A charged side chain on a protein surface is comfortable in water, and a binder that covers it has to replace the hydrogen bonds it takes away. That is the problem at this site on the epoxyqueuosine reductase QueH of Dehalococcoides mccartyi, where a helix bearing a glutamate and a lysine runs into a loop with an arginine and aromatic rings. The structures and binding effects described here may be plausible, but all are computed and none is measured.

The target sequence: MAPKLLLHGCCAHCTAYSFKYWQEQGFAVSVYWYNPNIHPFMEHQSRLEAMRKLSAEMGFELITEPSYHMAEYFKNVSANVDGRCRICFDMRLGQTAAYAAGHGYEYFSSSLFISPHQKHQDAVCSAEALAKETGVRFAYADLRKRYSDSRHITKPLDLYRQQYCGCVYSEYERFGKPNSPA

The starting binder, an antibody Fv: VH: EVQLLESGGGLVQPGGSLRLSCAASGFTFSKYEMSWVRQAPGKGLEWVSDISSSGWTIYYADSVKGRFTISRDNSKNTLYLQMNSLRAEDTAVYYCARDRGYWSGDDFDYWGQGTTVTVSS VL: QAVLTQPASLSASPGASASLTCTLRSGINVGTYRIYWYQQKPGSPPQYLLRYKSDSDKQQGSGVPSRFSGSKDASANAGILLISGLQSEDEADYYCMIWYSKAYVFGGGTKLTVL

Predicted structure:
Amino acid sequence: MAPKLLLHGCCAHCTAYSFKYWQEQGFAVSVYWYNPNIHPFMEHQSRLEAMRKLSAEMGFELITEPSYHMAEYFKNVSANVDGRCRICFDMRLGQTAAYAAGHGYEYFSSSLFISPHQKHQDAVCSAEALAKETGVRFAYADLRKRYSDSRHITKPLDLYRQQYCGCVYSEYERFGKPNSPA
Amino acid sequence: EVQLLESGGGLVQPGGSLRLSCAASGFTFSKYEMSWVRQAPGKGLEWVSDISSSGWTIYYADSVKGRFTISRDNSKNTLYLQMNSLRAEDTAVYYCARDRGYWSGDDFDYWGQGTTVTVSS
Amino acid sequence: QAVLTQPASLSASPGASASLTCTLRSGINVGTYRIYWYQQKPGSPPQYLLRYKSDSDKQQGSGVPSRFSGSKDASANAGILLISGLQSEDEADYYCMIWYSKAYVFGGGTKLTVL
Repeated sequence: MAPKLLLHGCCAHCTAYSFKYWQEQGFAVSVYWYNPNIHPFMEHQSRLEAMRKLSAEMGFELITEPSYHMAEYFKNVSANVDGRCRICFDMRLGQTAAYAAGHGYEYFSSSLFISPHQKHQDAVCSAEALAKETGVRFAYADLRKRYSDSRHITKPLDLYRQQYCGCVYSEYERFGKPNSPA
Repeated sequence: EVQLLESGGGLVQPGGSLRLSCAASGFTFSKYEMSWVRQAPGKGLEWVSDISSSGWTIYYADSVKGRFTISRDNSKNTLYLQMNSLRAEDTAVYYCARDRGYWSGDDFDYWGQGTTVTVSS
Repeated sequence: QAVLTQPASLSASPGASASLTCTLRSGINVGTYRIYWYQQKPGSPPQYLLRYKSDSDKQQGSGVPSRFSGSKDASANAGILLISGLQSEDEADYYCMIWYSKAYVFGGGTKLTVL
């Protein structure tokens, strides 16, 4: 029996190769969508729709959280905006590990580990601590050198293209500088 | 065959320092968490410290925080424990134990033979 | 108040069964924890026996005979190590362990005597 792995999907573009990789390692992979860090709501919906299109194209099971939980994100982050990335990882990976523990998944991982733009060490530390706490195994591979392979999968699908990491803090950091490019 | 071989124990005076090493073989060291567990003469097991597979997540028992430092070198398949400000109650056999891995293994599923630390004036 | 409490000793006859308990502190629910069990014979390091959280979340250590098994007694808030068909080589110290509050915590151990 193939071991079950719950893969947190941070976005379709990171998920495409990450899913393929874990499937090739012999896992039965389901993709889990929980991203309260994506704002505003319409941006979240655009990225979720891209993931739904990818799910249909690649044939993976997509599990969506019924609630967006935006208010919980801001409650947890607002007192420490400079350190928010670790808090964000703890929220998203924590929900993934908890779902895995409650639904018979032996393993969890995330498409975050393919991204060259994320704080990789913080995400690994978050996942390792959650694996300890929940007893679900953290399946780790550093896939950052394979990011272009994921883009090759998604480029022909003409999926929605995100313009910032996800949160309004990151949107401002990218676009809110004086003399920002047009 | 999984093998764990501790070294670096000995006799030391209170306030002194020792560095323990554990040479690992027979498995992919970088995929497994590692722990130190100690046992005082005639007493039970006491966990000391754990370090994740990556080396980036570290836990300590309250009794050793601030005095002991766990580390690992994945290129040399070696686990370390730097012990400073040693006290008489640190006298024990120190075991290297393999913890859970990314893909397999169970908590403390393999143990070394231990190395003895004696703290005495 | 100890996190895990084990009786200091237990005696049983060859061929009988021994039920070793590992009781969690009041306020810590045994149902949510994975209980690990280890055997230690005099002069030797501990050896992993098994872990148990539920019938769907359990594992036998490599080479550990099936006569060793784990379970829980929810009414006693305890993990159980059952050893059936006791043999003289089962005489040893037995430890339970959990991950609790960012630390591994061992019970005090039970000395099993087979007479």

Numbering is sequential along each chain and follows no antibody scheme. At the start, CDR-H2 meets the target's E128, residues from both antibody chains surround its K132, and CDR-H3 runs along its R137. Each variant is made from the best design so far, the incumbent, and compared with it.

## Variant 1: heavy-chain W56Q

Heavy-chain W56, in CDR-H2, lies against Q121, V124 and C125 of the target helix. With glutamine in its place, the modelled interaction gets much weaker, and the starting design stays.

No reliable binding pose emerges, so new contacts cannot be assigned. A flexible amide probably cannot cover the helix as the broad indole ring does.

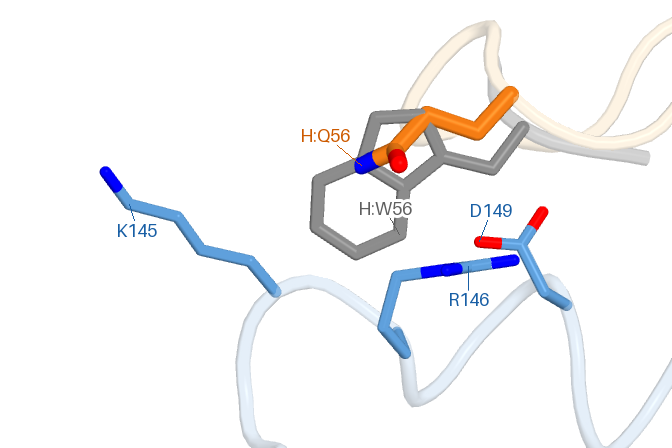
Heavy-chain W56Q, with the old binder laid onto the new pose, the old side chain gray, the new one orange, and target K145, R146 and D149 blue. These views use one predicted model apiece and draw its polar contacts as dashes; the text counts only contacts that most of the models share.

## Variant 2: light-chain W99Y

This mutation exchanges one aromatic residue for another in CDR-L3, where the tryptophan rests against target K132. It is predicted to be very harmful and is dropped.

The antibody can no longer be placed with confidence. Lysine has a long hydrocarbon stem beneath its charge, and tyrosine's smaller ring may shelter it less well.

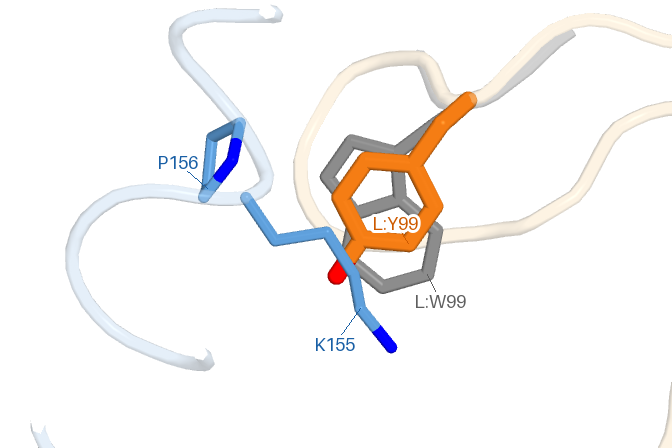
Light-chain W99Y, with the old binder overlaid on the new pose and target K155 and P156 drawn.

## Variant 3: heavy-chain Y102L

In CDR-H3, heavy-chain Y102 hydrogen-bonds to target E128 and leans on target F138 and Y140. Leucine makes the modelled interaction slightly stronger, and this variant becomes the incumbent.

The leucine only grazes target Y107, R137 and F138. Heavy-chain T57 gains contact with target E128, while heavy-chain W56 loses target C125. These shifts do not explain the gain, but they suggest that the tyrosine's hydrogen bond is dispensable.

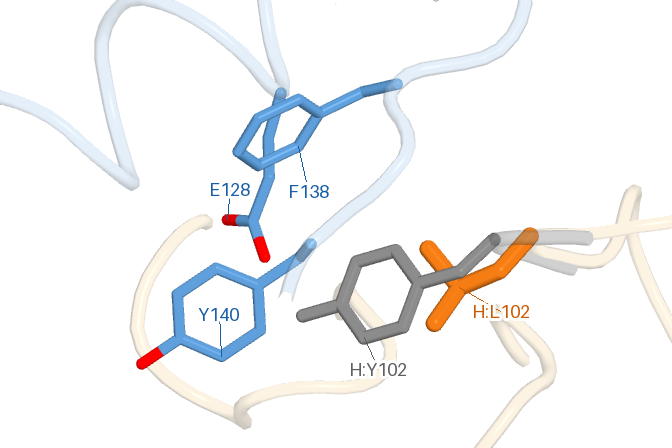
Heavy-chain Y102L beside target E128, F138 and Y140.

## Variant 4: heavy-chain S53K + heavy-chain D106E + light-chain D57N

Heavy-chain S53 in CDR-H2 brushes target E128, whereas heavy-chain D106 in CDR-H3 and light-chain D57 in CDR-L2 have no lasting target contact. Together the mutations are predicted to be very harmful, so the incumbent stands.

There is no trustworthy pose to inspect. A long, positive lysine might disturb the hydrogen bonds around target E128, although this variant alone cannot separate the three changes.

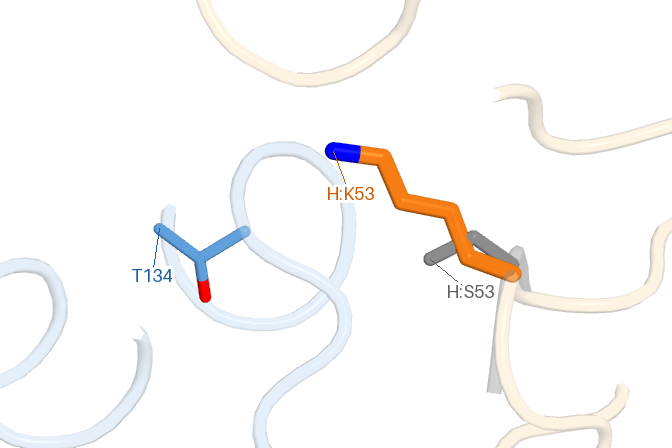
Heavy-chain S53K, with the old binder overlaid on the new pose and target T134 drawn.

## Variant 5: heavy-chain W56H + L102W

Heavy-chain W56 now covers target H120, Q121 and V124, and heavy-chain L102 skims target Y107, R137 and F138. When the first shrinks and the second grows, the modelled interaction gets far weaker. Neither is kept.

The pose is uncertain. Losing the tryptophan at 56 is a plausible cause, given variant 1, but a bulky ring at 102 could also contribute.

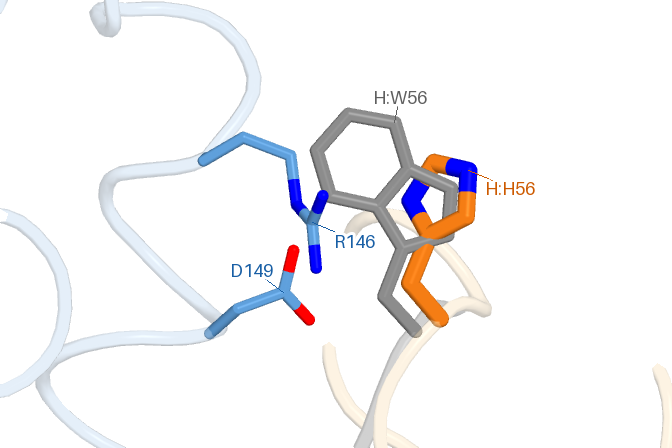
Heavy-chain W56H, with the old binder overlaid on the new pose and target R146 and D149 drawn.

## Variant 6: heavy-chain E33V + light-chain Y104F

Both original residues engage target K132: heavy-chain E33 in CDR-H1 through a salt bridge, and light-chain Y104 in CDR-L3 through a hydrogen bond and packing. The pair is predicted to be severely harmful and is discarded.

No dependable complex results. Removing a carboxylate and a hydroxyl likely leaves the lysine's charge poorly compensated, though each mutation's share is unknown.

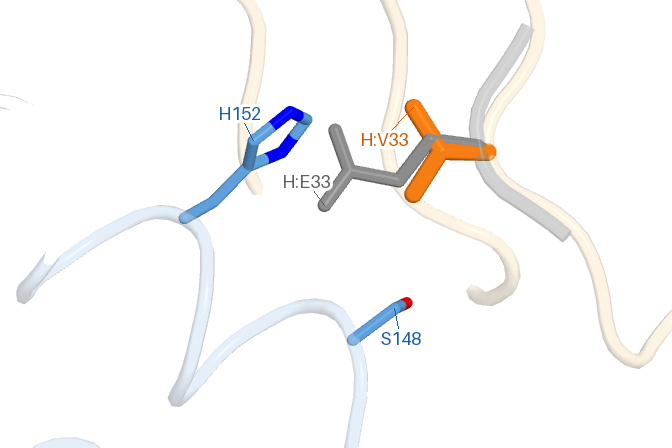
Heavy-chain E33V, with the old binder overlaid on the new pose and target S148 and H152 drawn.

## Variant 7: heavy-chain D106E + light-chain D57N

Two mutations from variant 4 return, both at aspartates without a steady partner on the target. The modelled interaction gets stronger, and both are carried forward.

Heavy-chain E106 just reaches target R137, while light-chain N57 stays out of contact. Heavy-chain Y59 settles against target K132, and heavy-chain D99 loses its salt bridge to that lysine. Heavy-chain R100 moves its hydrogen bond from the backbone of target A131 to that of G135 and leaves the like charge of K132.

Glutamate's extra reach and the reduced repulsion may help, but neither mutation is tested alone. The comparison does single out heavy-chain S53K as the damaging addition in variant 4.

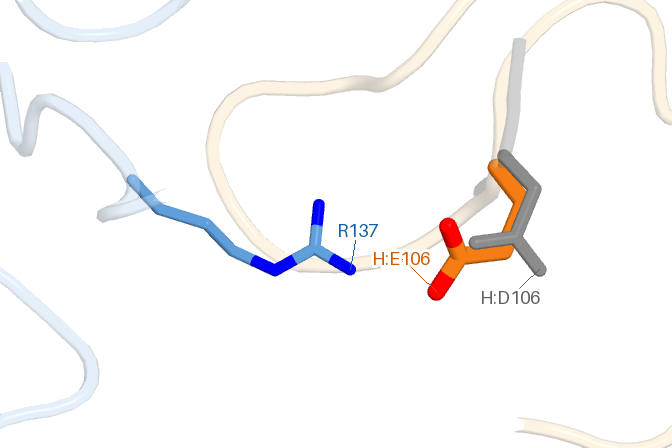
Heavy-chain D106E beside target R137.

## Variant 8: heavy-chain K31H + S104K

Heavy-chain K31 in CDR-H1 makes no persistent contact, and heavy-chain S104 in CDR-H3 hydrogen-bonds through its backbone to target R137. The changes are predicted to be harmless but bring no gain, leaving the incumbent in place.

The histidine remains free, and the new lysine keeps the backbone bond, which probably explains the tolerance at 104. Contacts shift elsewhere, including a restored salt bridge from heavy-chain D99 to target K132, without net benefit.

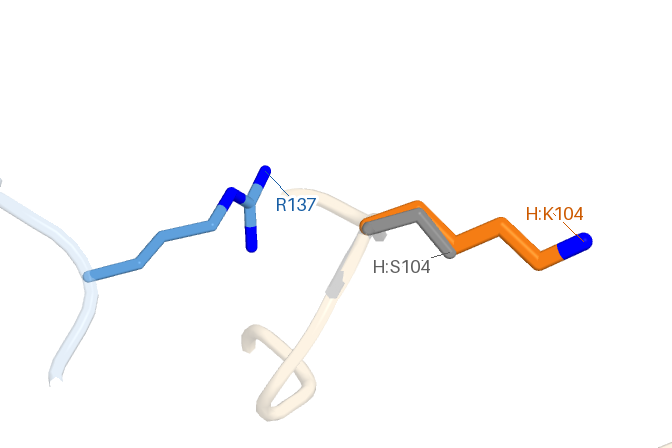
Heavy-chain S104K beside target R137.

## Variant 9: heavy-chain K31D + heavy-chain L102Y + light-chain T32K

Heavy-chain K31 and light-chain T32, in CDR-L1, lack stable target contacts, while heavy-chain L102 lightly touches target Y107, R137 and F138. The modelled interaction is essentially unchanged, and the incumbent remains.

Tyrosine recovers its hydrogen bond to target E128 and its contacts with F138 and Y140, while neither new charge finds a partner. As in variant 3, the tyrosine's richer contacts offer no evident advantage, perhaps because burying its hydroxyl has a cost.

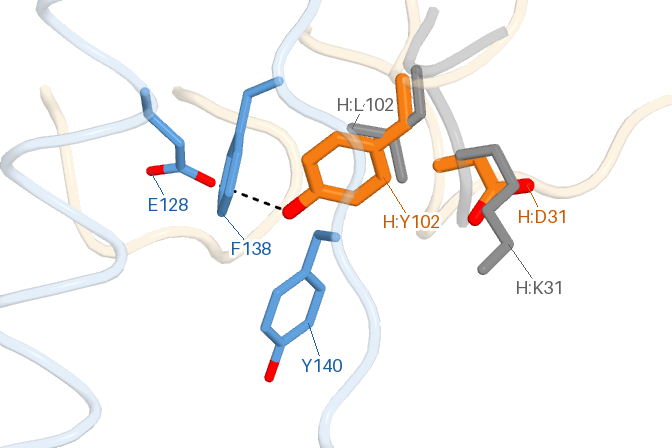
Heavy-chain L102Y + K31D, with target E128, F138 and Y140.

## Variant 10: heavy-chain S54T + L102I

Heavy-chain S54 in CDR-H2 hydrogen-bonds to target E128, and heavy-chain L102 sits loosely by target Y107, R137 and F138. Making both beta-branched is predicted to be helpful, and gives a new incumbent.

Threonine keeps the hydrogen bond and adds packing against target Y140. Isoleucine extends the light contacts to target A139 and Y140. Target K132 also regains its salt bridge with heavy-chain D99 and packing with light-chain Y104. A closer fit with the hydroxyl preserved is a likely reason, though the credit cannot be divided.

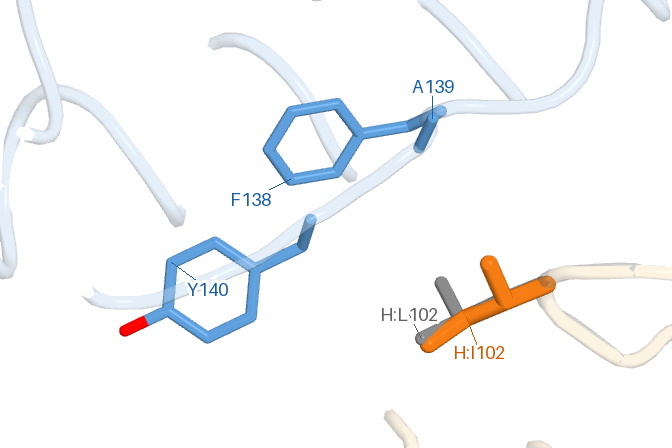
Heavy-chain L102I beside target F138, A139 and Y140.

## Variant 11: heavy-chain S30K + K31D

Neither of these CDR-H1 neighbours touches the target consistently. Mutating both leaves the modelled interaction about as strong as before, and they are not adopted.

The new side chains also stay clear, presumably in solvent. Elsewhere, heavy-chain W103 gains target A139, while heavy-chain Y59 and D99 lose target K132.

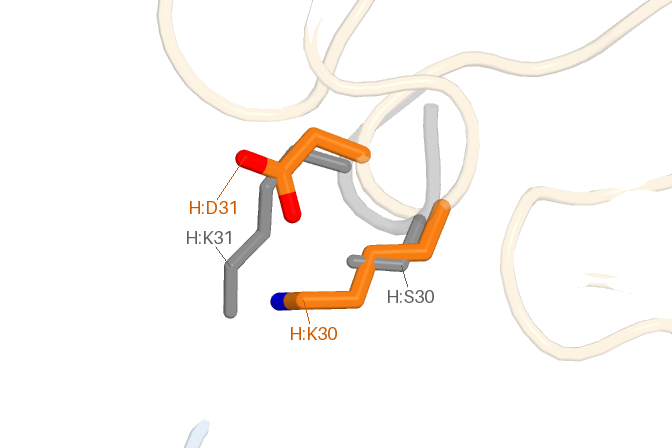
Heavy-chain S30K + K31D, with no target residue near enough to draw.

## Variant 12: heavy-chain T57W

Heavy-chain T57 in CDR-H2 both hydrogen-bonds to target E128 and presses against it. With tryptophan here, the modelled interaction gets much weaker, so threonine stays.

No convincing pose is found. The mutation removes a hydroxyl from beside the glutamate and probably adds more bulk than the space allows.

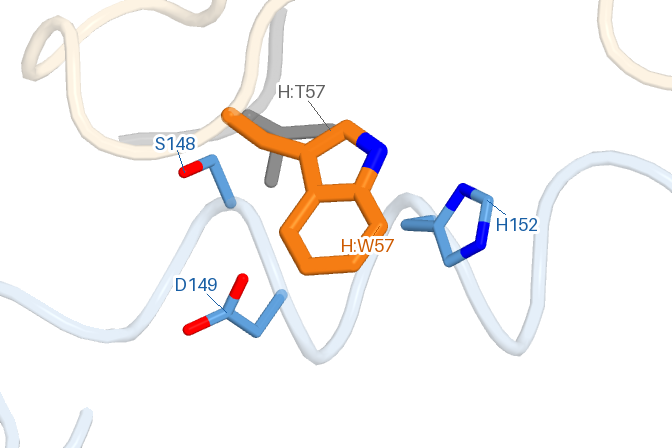
Heavy-chain T57W, with the old binder overlaid on the new pose and target S148, D149 and H152 drawn.

## Variant 13: heavy-chain S30K

Heavy-chain S30, which has no regular target contact, is now mutated alone. The change is predicted to be harmless, without displacing the incumbent.

The lysine finds no target partner, and the contacts that shift elsewhere have no evident net effect. Together with variant 11, this suggests that the position contributes little.

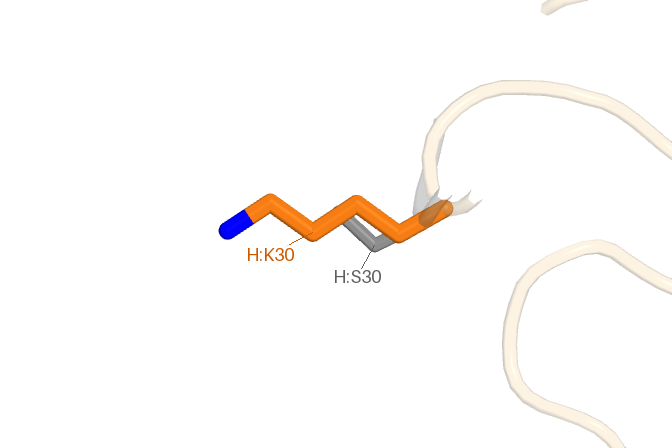
Heavy-chain S30K, with no target residue near enough to draw.

## Variant 14: heavy-chain T54S + I102L + E106F

In the incumbent, heavy-chain T54 contacts target E128 and Y140, heavy-chain I102 grazes target Y107 and R137 through Y140, and heavy-chain E106 forms a salt bridge with target R137. Replacing all three is predicted to be very harmful, and the variant is rejected.

Serine keeps the bond to target E128 but loses Y140, and leucine touches less of the loop. Phenylalanine merely brushes target R137, and heavy-chain W103 loses target W22. Two of the mutations undo variant 10, and the lost salt bridge probably deepens the fall.

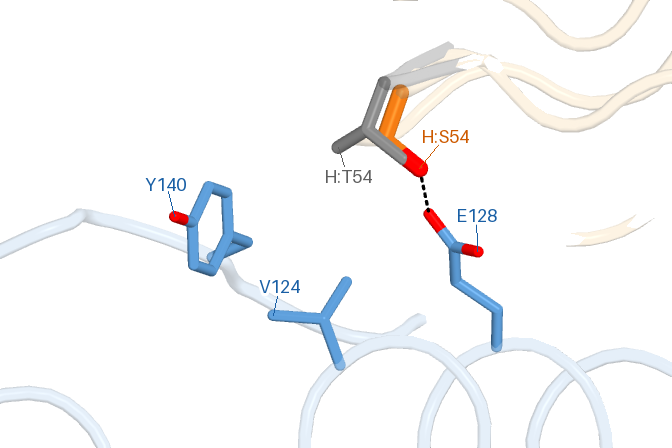
Heavy-chain T54S beside target V124, E128 and Y140.

## What the target asks of a binder

The best design is variant 10, which carries heavy-chain S54T + Y102I + D106E and light-chain D57N. Its modelled interaction is far stronger than that of the start, and its interface is predicted with confidence.

Its sequence: VH: EVQLLESGGGLVQPGGSLRLSCAASGFTFSKYEMSWVRQAPGKGLEWVSDISSTGWTIYYADSVKGRFTISRDNSKNTLYLQMNSLRAEDTAVYYCARDRGIWSGEDFDYWGQGTTVTVSS VL: QAVLTQPASLSASPGASASLTCTLRSGINVGTYRIYWYQQKPGSPPQYLLRYKSDSNKQQGSGVPSRFSGSKDASANAGILLISGLQSEDEADYYCMIWYSKAYVFGGGTKLTVL

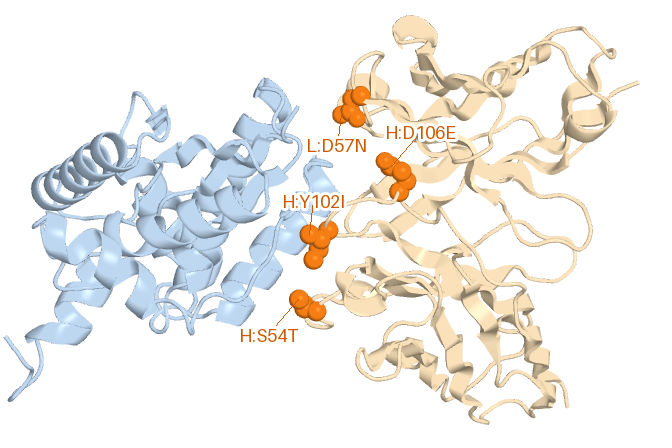
The whole final complex, with the target pale blue, the binder pale orange and side chains that differ from the start as orange spheres.

The predictions favor giving each of the target's three central charges suitable partners. For target K132, these are acids at heavy-chain 33 and 50, with heavy-chain D99 an intermittent third, and an aromatic wall of light-chain W99 and Y104. Target E128 suits small hydroxyl side chains at heavy-chain 52, 54 and 57. Target R137 takes backbone hydrogen bonds from CDR-H3 and a glutamate at heavy-chain 106.

Around these, the favored design keeps heavy-chain W56 on the helix and heavy-chain W103, never mutated here, against target W22, F27 and Y107. It pairs threonine at heavy-chain 54 with isoleucine at 102. Heavy-chain 30, 31 and 104 appear tolerant but offer no predicted gain.

The predictions argue against smaller replacements for heavy-chain W56 or light-chain W99, a lysine at heavy-chain 53, a bulky ring at heavy-chain 57, and stripping polar partners from target K132 or R137.